Mutating a nanobody against a YtzC family protein

The starting design was a nanobody of 113 residues, for which the model found no dependable position on its target, a YtzC family protein from Bacillaceae. All structures and outcomes described here were computed, and none was tested by experiment.

Target: MVATRESVDNIIQQANQCIENAEEQLDISNRNGYEINSEYSNVQRELANVENEIRKLMDSASHQQRDQLHRIHLVVTNYMNDMVLDHIQLNKYE

Starting nanobody: QVQLQESGGGLVQPGGSLRLSCAASGTGARLFNAGWYRQAPGKERELVASIIGSRFTSYAESVEGRFTISRDNVKNTLYLQMNSLKPEDTAMYYCRDDSTGSWGQGTQVTVSS

Structure prediction before any mutation:
Amino acid sequence: MVATRESVDNIIQQANQCIENAEEQLDISNRNGYEINSEYSNVQRELANVENEIRKLMDSASHQQRDQLHRIHLVVTNYMNDMVLDHIQLNKYE
Amino acid sequence: QVQLQESGGGLVQPGGSLRLSCAASGTGARLFNAGWYRQAPGKERELVASIIGSRFTSYAESVEGRFTISRDNVKNTLYLQMNSLKPEDTAMYYCRDDSTGSWGQGTQVTVSS
Repeated sequence: MVATRESVDNIIQQANQCIENAEEQLDISNRNGYEINSEYSNVQRELANVENEIRKLMDSASHQQRDQLHRIHLVVTNYMNDMVLDHIQLNKYE
Repeated sequence: QVQLQESGGGLVQPGGSLRLSCAASGTGARLFNAGWYRQAPGKERELVASIIGSRFTSYAESVEGRFTISRDNVKNTLYLQMNSLKPEDTAMYYCRDDSTGSWGQGTQVTVSS
């Protein structure tokens, strides 16, 4: 599919919201130090969906749009990794 | 509209320090995904430091260990602490909100004896 200005703007706004949600859930998990709830898992799913949509748009984006999408893609991927690694660390403490 | 106002530039001797500020105002001005850029005369604008969310910072190799980016979420202000300044750091410094693509007007940093 061909990237449009509207579709790129929409996915960046969605990605920023998912990142904010991820930060909130990581902060809650870190503060409480115990459980992963359904909202944490929902955010992981949302990040995965956004990551997939960003990849699709990068295939058809202009060079300027692709640079913008690439930056936000790296951030989304880093949060996806952090939420996996943070979960693993919590499970190590029994 | 997002509006960005840089300040804190000036003339400083080599080895000195400066702290740049970028105050953001307007709807959507959060500097969640933001950075500092610089441009010396005759050169392309380059990324100096970036911050994304609360956890992710990155720096150009030429400034790593000397510069620190930070954000005050209450004041919606982005900072660049510049230590151990060198003549090659002389440039116009710009703040950018990478979420909106908005730029500030720039603040001049001159490092000269």

Residues are numbered sequentially along each chain, without an antibody numbering scheme. Each variant was made from the best design so far, the incumbent, and compared with it.

The first variant carried Ile52Tyr in the binder's CDR2, where the isoleucine had no contacts that could be assigned. The mutation was predicted to preserve affinity at about the starting level. The position of the binder remained uncertain, so little could be learned about the larger, aromatic side chain, and isoleucine stayed.

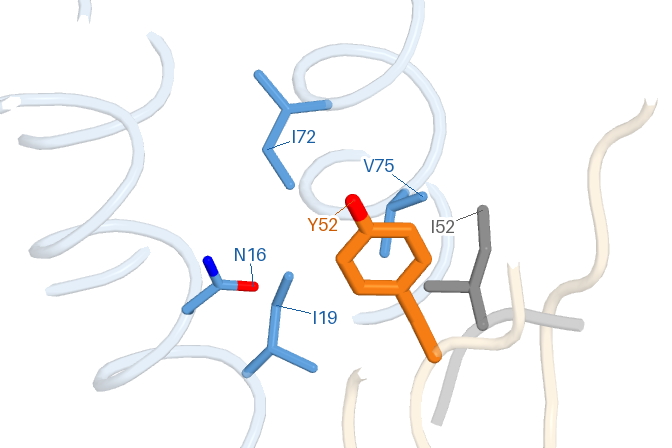
Ile52Tyr near target Asn16, Ile19, Ile72 and Val75, with the old side chain gray, the new one orange and target residues blue, as in all close-ups. In every panel, a dashed line is a polar contact in that particular model; some don't hold up in repeat predictions, and the text doesn't count them.

The next variant combined Arg30Lys and Phe32Lys in CDR1 with Asp98Ser in CDR3, again at residues without known partners. The modelled hold on the target became looser. With no settled pose before or after, the loss could not be traced to any one mutation, and all three were discarded.

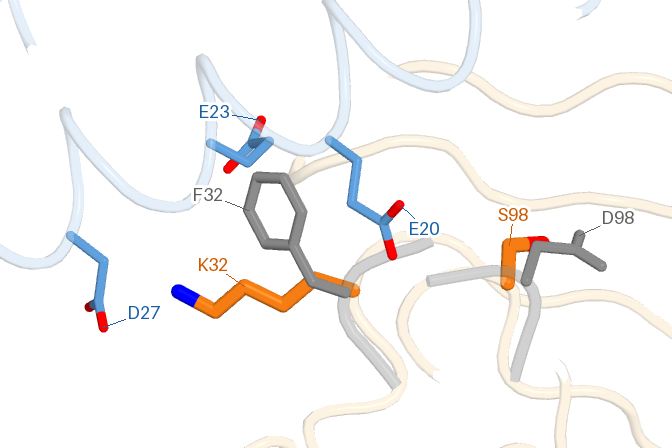
Phe32Lys and Asp98Ser with target Glu20, Glu23 and Asp27, the old binder laid onto the new pose.

Phe56Arg exchanged an aromatic CDR2 residue, also without assignable contacts, for a positively charged one. Per the model, it probably impaired recognition of the target. The binder still could not be placed reliably, leaving no contacts to explain the result, and phenylalanine was retained.

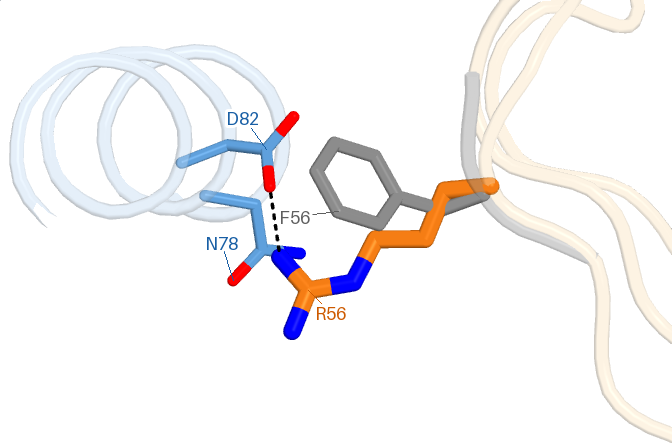
Phe56Arg with target Asn78 and Asp82, the old binder laid onto the new pose.

Ser54Arg was then examined, replacing a small CDR2 residue that had no established partner. Predicted binding was greatly enhanced, and a well-defined complex emerged. Arg54 lay against target Glu23, forming both a salt bridge and a backbone hydrogen bond with it. Target Glu20, Glu23, Glu24 and Asp27 make an acidic stretch of helix, and a long, positive side chain probably gave the binder an anchor there. This variant became the incumbent.

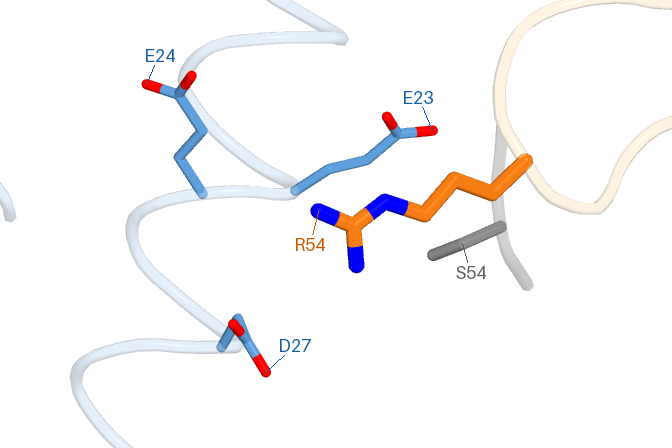
Ser54Arg with target Glu23, Glu24 and Asp27.

Asp98Glu lengthened a CDR3 side chain that only grazed target Ile12, Gln68 and Arg71. Given this mutation, the model expected diminished binding. Glu98 merely brushed target Asn16 and Gln68, while the salt bridge from binder Arg54 to target Glu23 disappeared. In this background the extra length may have shifted the binder without earning a firm contact. Aspartate stayed.

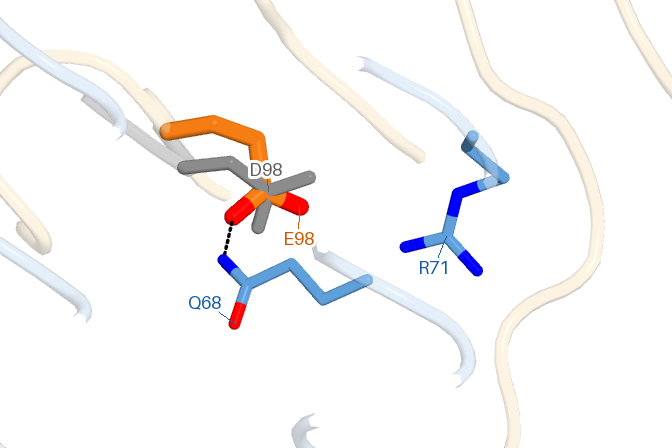
Asp98Glu with target Gln68 and Arg71.

Asn33Phe altered a CDR1 residue that rested against target Asn16 and hydrogen bonded to it. It was predicted to enhance affinity. Phe33 packed against target Ile12, Gln68, Arg71 and Ile72, where two isoleucines and the hydrocarbon stems of the polar residues offer a good surface for a ring. Elsewhere, binder Tyr37 and Ser50 gained hydrogen bonds to target Arg71, and Arg54 gained one to the backbone of target Glu23, although binder Arg55 lost its bond to target Asn78. The ring seemed to have reseated the binder more snugly, and the variant became the incumbent.

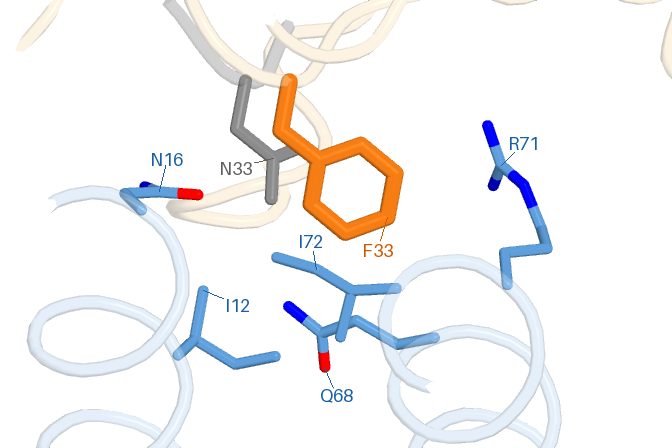
Asn33Phe with target Ile12, Asn16, Gln68, Arg71 and Ile72.

Arg55Gln removed the charge from a CDR2 residue that now formed a salt bridge with target Asp82. The computed hold was neither appreciably tighter nor looser. Gln55 hydrogen bonded to target Tyr79 instead, suggesting that one polar contact could stand in for another here. The incumbent was unchanged.

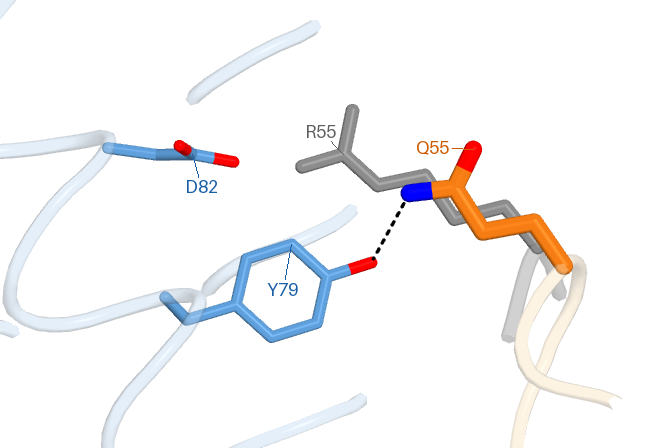
Arg55Gln with target Tyr79 and Asp82.

Gly53Ser, Arg55Ile and Ser99Asn were introduced together. In CDR2, Gly53 had lightly touched target Glu23 and Arg55 had paired with target Asp82, while in CDR3, Ser99 had hydrogen bonded to target Asn16. Per the model, the combination probably impaired recognition severely, and it was rejected. The binder no longer had a defined position. Stiffening the loop at the glycine, putting a nonpolar group at position 55 or disturbing the serine's bond could each have contributed.

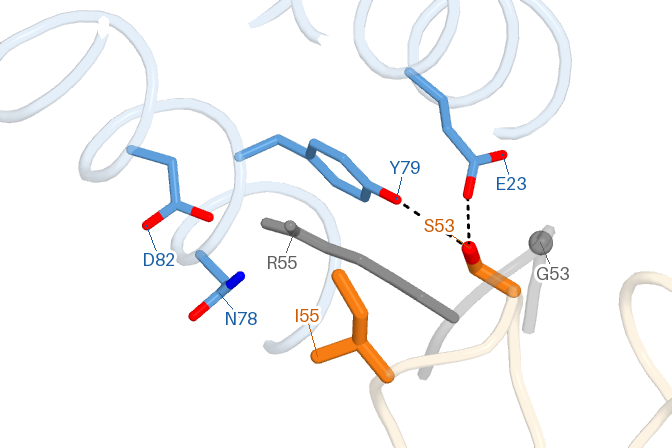
Arg55Ile and Gly53Ser with target Glu23, Asn78, Tyr79 and Asp82.

Another variant joined Phe33Leu and Ala34Ile in CDR1 to Asp98Gly in CDR3. Phe33 had occupied the patch around target Ile12 and Ile72, Ala34 had just reached target Arg71, and Asp98 had made a salt bridge with Arg71 and a backbone hydrogen bond with target Gln68. Predicted binding was greatly diminished, and no reliable pose survived. The variant removed both a ring and a negative charge near Arg71 while adding bulk beside them, so the cause could not be singled out. None of it was kept.

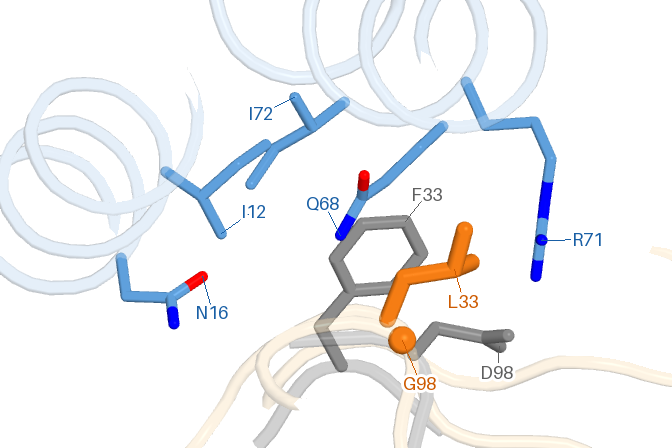
Phe33Leu and Asp98Gly with target Ile12, Asn16, Gln68, Arg71 and Ile72, the variant laid onto the earlier design's pose.

Arg55Gln and Asp98Glu were next combined with Arg96Leu in CDR3. Arg55 had paired with target Asp82, Asp98 had engaged target Gln68 and Arg71, and Arg96 had held its positive charge close to that same target arginine. Given these mutations, the model expected essentially unaltered binding. Leu96 made no lasting contact, and Glu98 kept the aspartate's interactions while adding a hydrogen bond to Gln68. However, Gln55 only skimmed target Tyr79, and Arg54 lost its bond to the backbone of target Glu23. Gains and losses may have cancelled, and the incumbent stood.

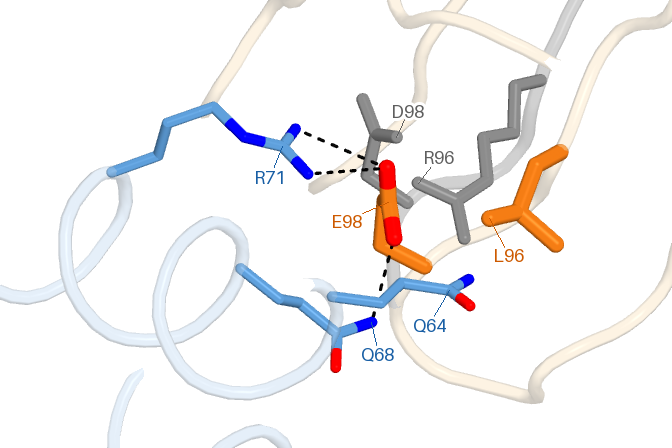
Asp98Glu and Arg96Leu with target Gln64, Gln68 and Arg71.

Asp98Glu was then made alone, this time with Phe33 present and the aspartate bonded to target Gln68 and Arg71. It was predicted to preserve affinity. Glu98 retained the salt bridge and backbone bond, but its additional hydrogen bond to Gln68 brought no clear benefit, and it was not adopted. The same mutation had been unfavorable before Asn33Phe, so its effect apparently depended on how the binder was seated.

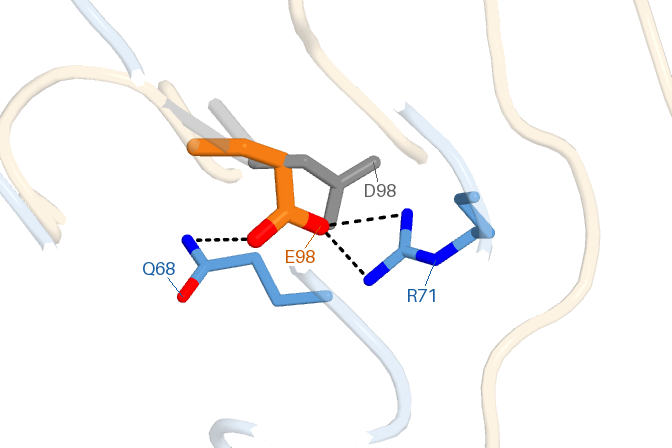
Asp98Glu with target Gln68 and Arg71.

Gly53Pro changed the CDR2 residue that lay in slight contact with target Glu23. The modelled hold became far looser, and the binder could no longer be placed with confidence. Glycine permits backbone angles that proline forbids, and the loop may have needed them to present the neighboring Arg54. This would also fit the earlier loss in the variant containing Gly53Ser. Glycine stayed.

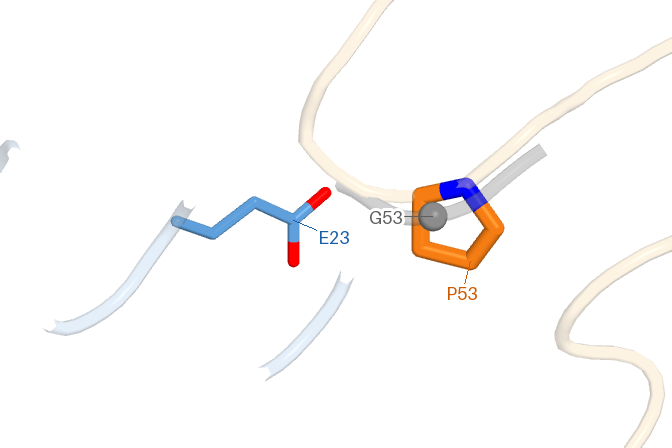
Gly53Pro with target Glu23, the variant laid onto the earlier design's pose.

Arg96Leu, Asp98Glu and Thr100Gly were made together in CDR3. Arg96 had sat near the like charge of target Arg71, Asp98 had bonded to target Gln68 and Arg71, and Thr100 had no persistent partner. Per the model, the set probably enhanced recognition, and all three passed into the new incumbent. Glu98 again added a hydrogen bond to Gln68, while neither Leu96 nor Gly100 touched the target steadily. Relief of charge repulsion and a more pliable loop may have helped. Yet the first two mutations had brought no gain alongside Arg55Gln, and Thr100Gly was never made alone, so the credit could not be divided.

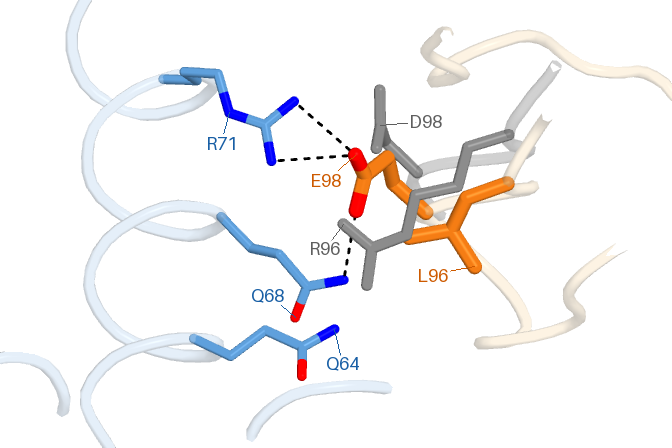
Asp98Glu and Arg96Leu with target Gln64, Gln68 and Arg71.

Phe33Leu was examined by itself, replacing the ring that lay against target Ile12, Gln68, Arg71 and Ile72. Computed binding was sharply diminished, and the pose became uncertain. Hydrophobicity alone was apparently insufficient: leucine, like the original asparagine, lacks the broad, flat face that could span this patch. The mutation might therefore have been enough to explain the earlier loss in the triple variant containing it. Phenylalanine stayed.

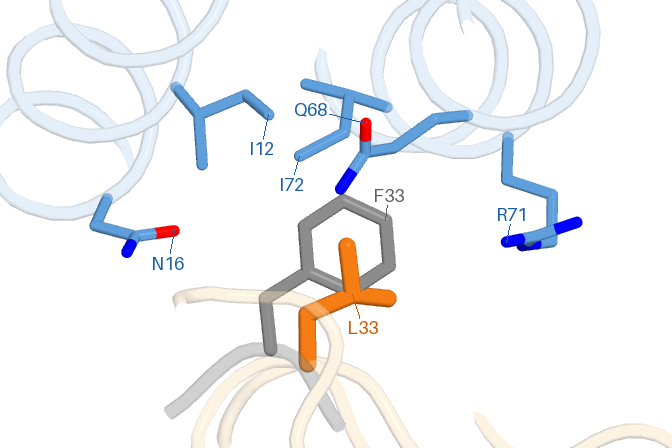
Phe33Leu with target Ile12, Asn16, Gln68, Arg71 and Ile72.

A further variant combined Arg30Thr in CDR1 with Ile52Phe and Arg54Lys in CDR2. Arg30 had formed a salt bridge with target Glu20, Ile52 had nestled against target Arg71, Ile72 and Val75, and Arg54 had bridged to both target Glu23 and Asp27. Given these mutations, the model expected much weaker binding. Thr30 found no steady partner, and Lys54 still touched Glu23 but kept only the salt bridge to Asp27. Phe52 packed against target Ile19, Ile72 and Val75 but not Arg71, which also lost its hydrogen bond from binder Ser50. Weaker charge pairing and altered packing could both have mattered, and the variant was discarded.

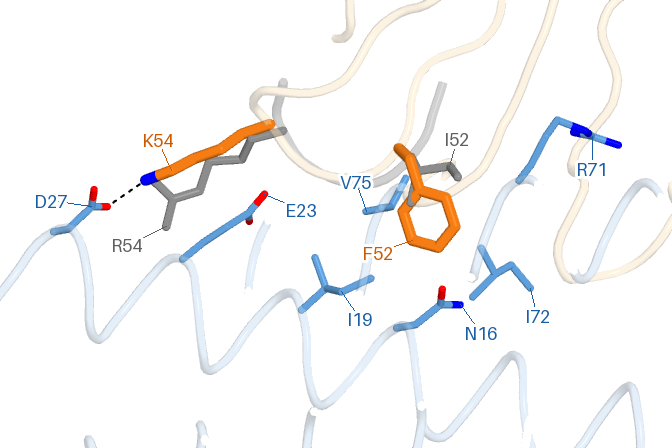
Ile52Phe and Arg54Lys with target Asn16, Ile19, Glu23, Asp27, Arg71, Ile72 and Val75.

Glu98Pro replaced the CDR3 residue that paired with target Arg71 and hydrogen bonded to target Gln68 through both backbone and side chain. It was predicted to reduce affinity greatly. Pro98 made only glancing contact with Gln68, and the adjacent Ser99 lost its bond to target Asn16. Proline has neither a charge nor a backbone amide hydrogen, and its rigidity probably distorted the loop as well. Glutamate was retained.

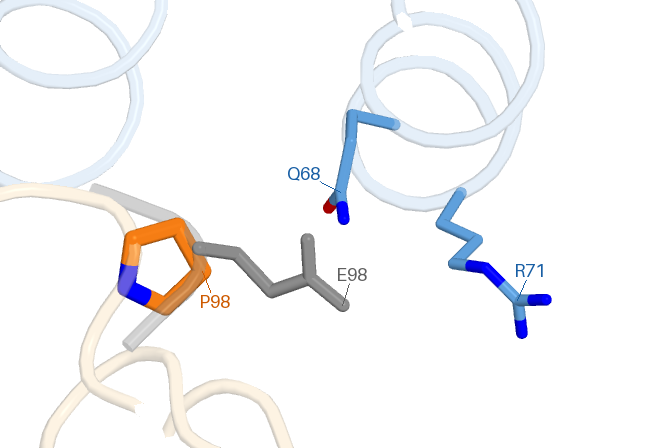
Glu98Pro with target Gln68 and Arg71.

The best design overall carried Asn33Phe, Ser54Arg, Arg96Leu, Asp98Glu and Thr100Gly. It had a confidently modelled interface and was predicted to bind far better than the starting nanobody.

Final nanobody: QVQLQESGGGLVQPGGSLRLSCAASGTGARLFFAGWYRQAPGKERELVASIIGRRFTSYAESVEGRFTISRDNVKNTLYLQMNSLKPEDTAMYYCLDESGGSWGQGTQVTVSS

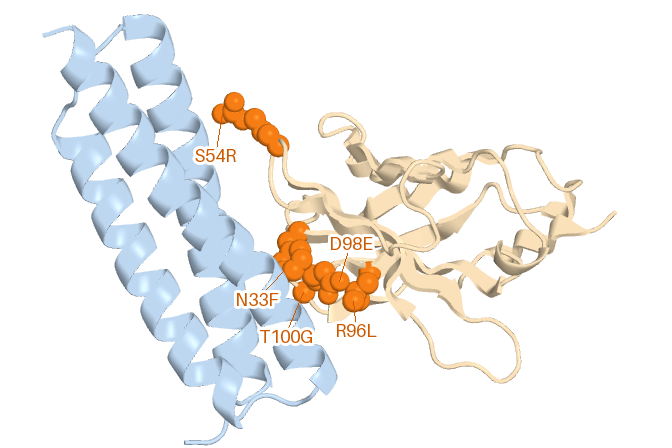
The whole final complex, with the target pale blue, the binder pale orange and side chains that differ from the start shown as orange spheres.

The predictions favored a binder that met this helical target with positive charge on its acidic stretch and close packing on the adjoining nonpolar surface. The clearest preferences were for arginine at binder position 54, facing target Glu23 and Asp27, and phenylalanine at 33, covering target Ile12, Gln68, Arg71 and Ile72. Binder Arg30 added a salt bridge to target Glu20. Binder Phe32 extended the packing over target Asn16, Ile19 and Glu20, Ile52 over Arg71, Ile72 and Val75, and Phe56 over Val75, Asn78 and Tyr79.

Target Arg71 was a hub, contacted also by binder Ser50 and the framework residues Tyr37 and Leu47. An acidic residue at binder position 98 suited it, with aspartate and glutamate about equal once Phe33 was present, while binder Ser99 bonded to target Asn16. Leu96 and Gly100 were favored only as a set with Glu98, and position 55 accepted arginine or glutamine. The predictions argued against proline at 53 or 98, leucine in place of the ring at 33, and combinations that stripped charge pairs from the interface.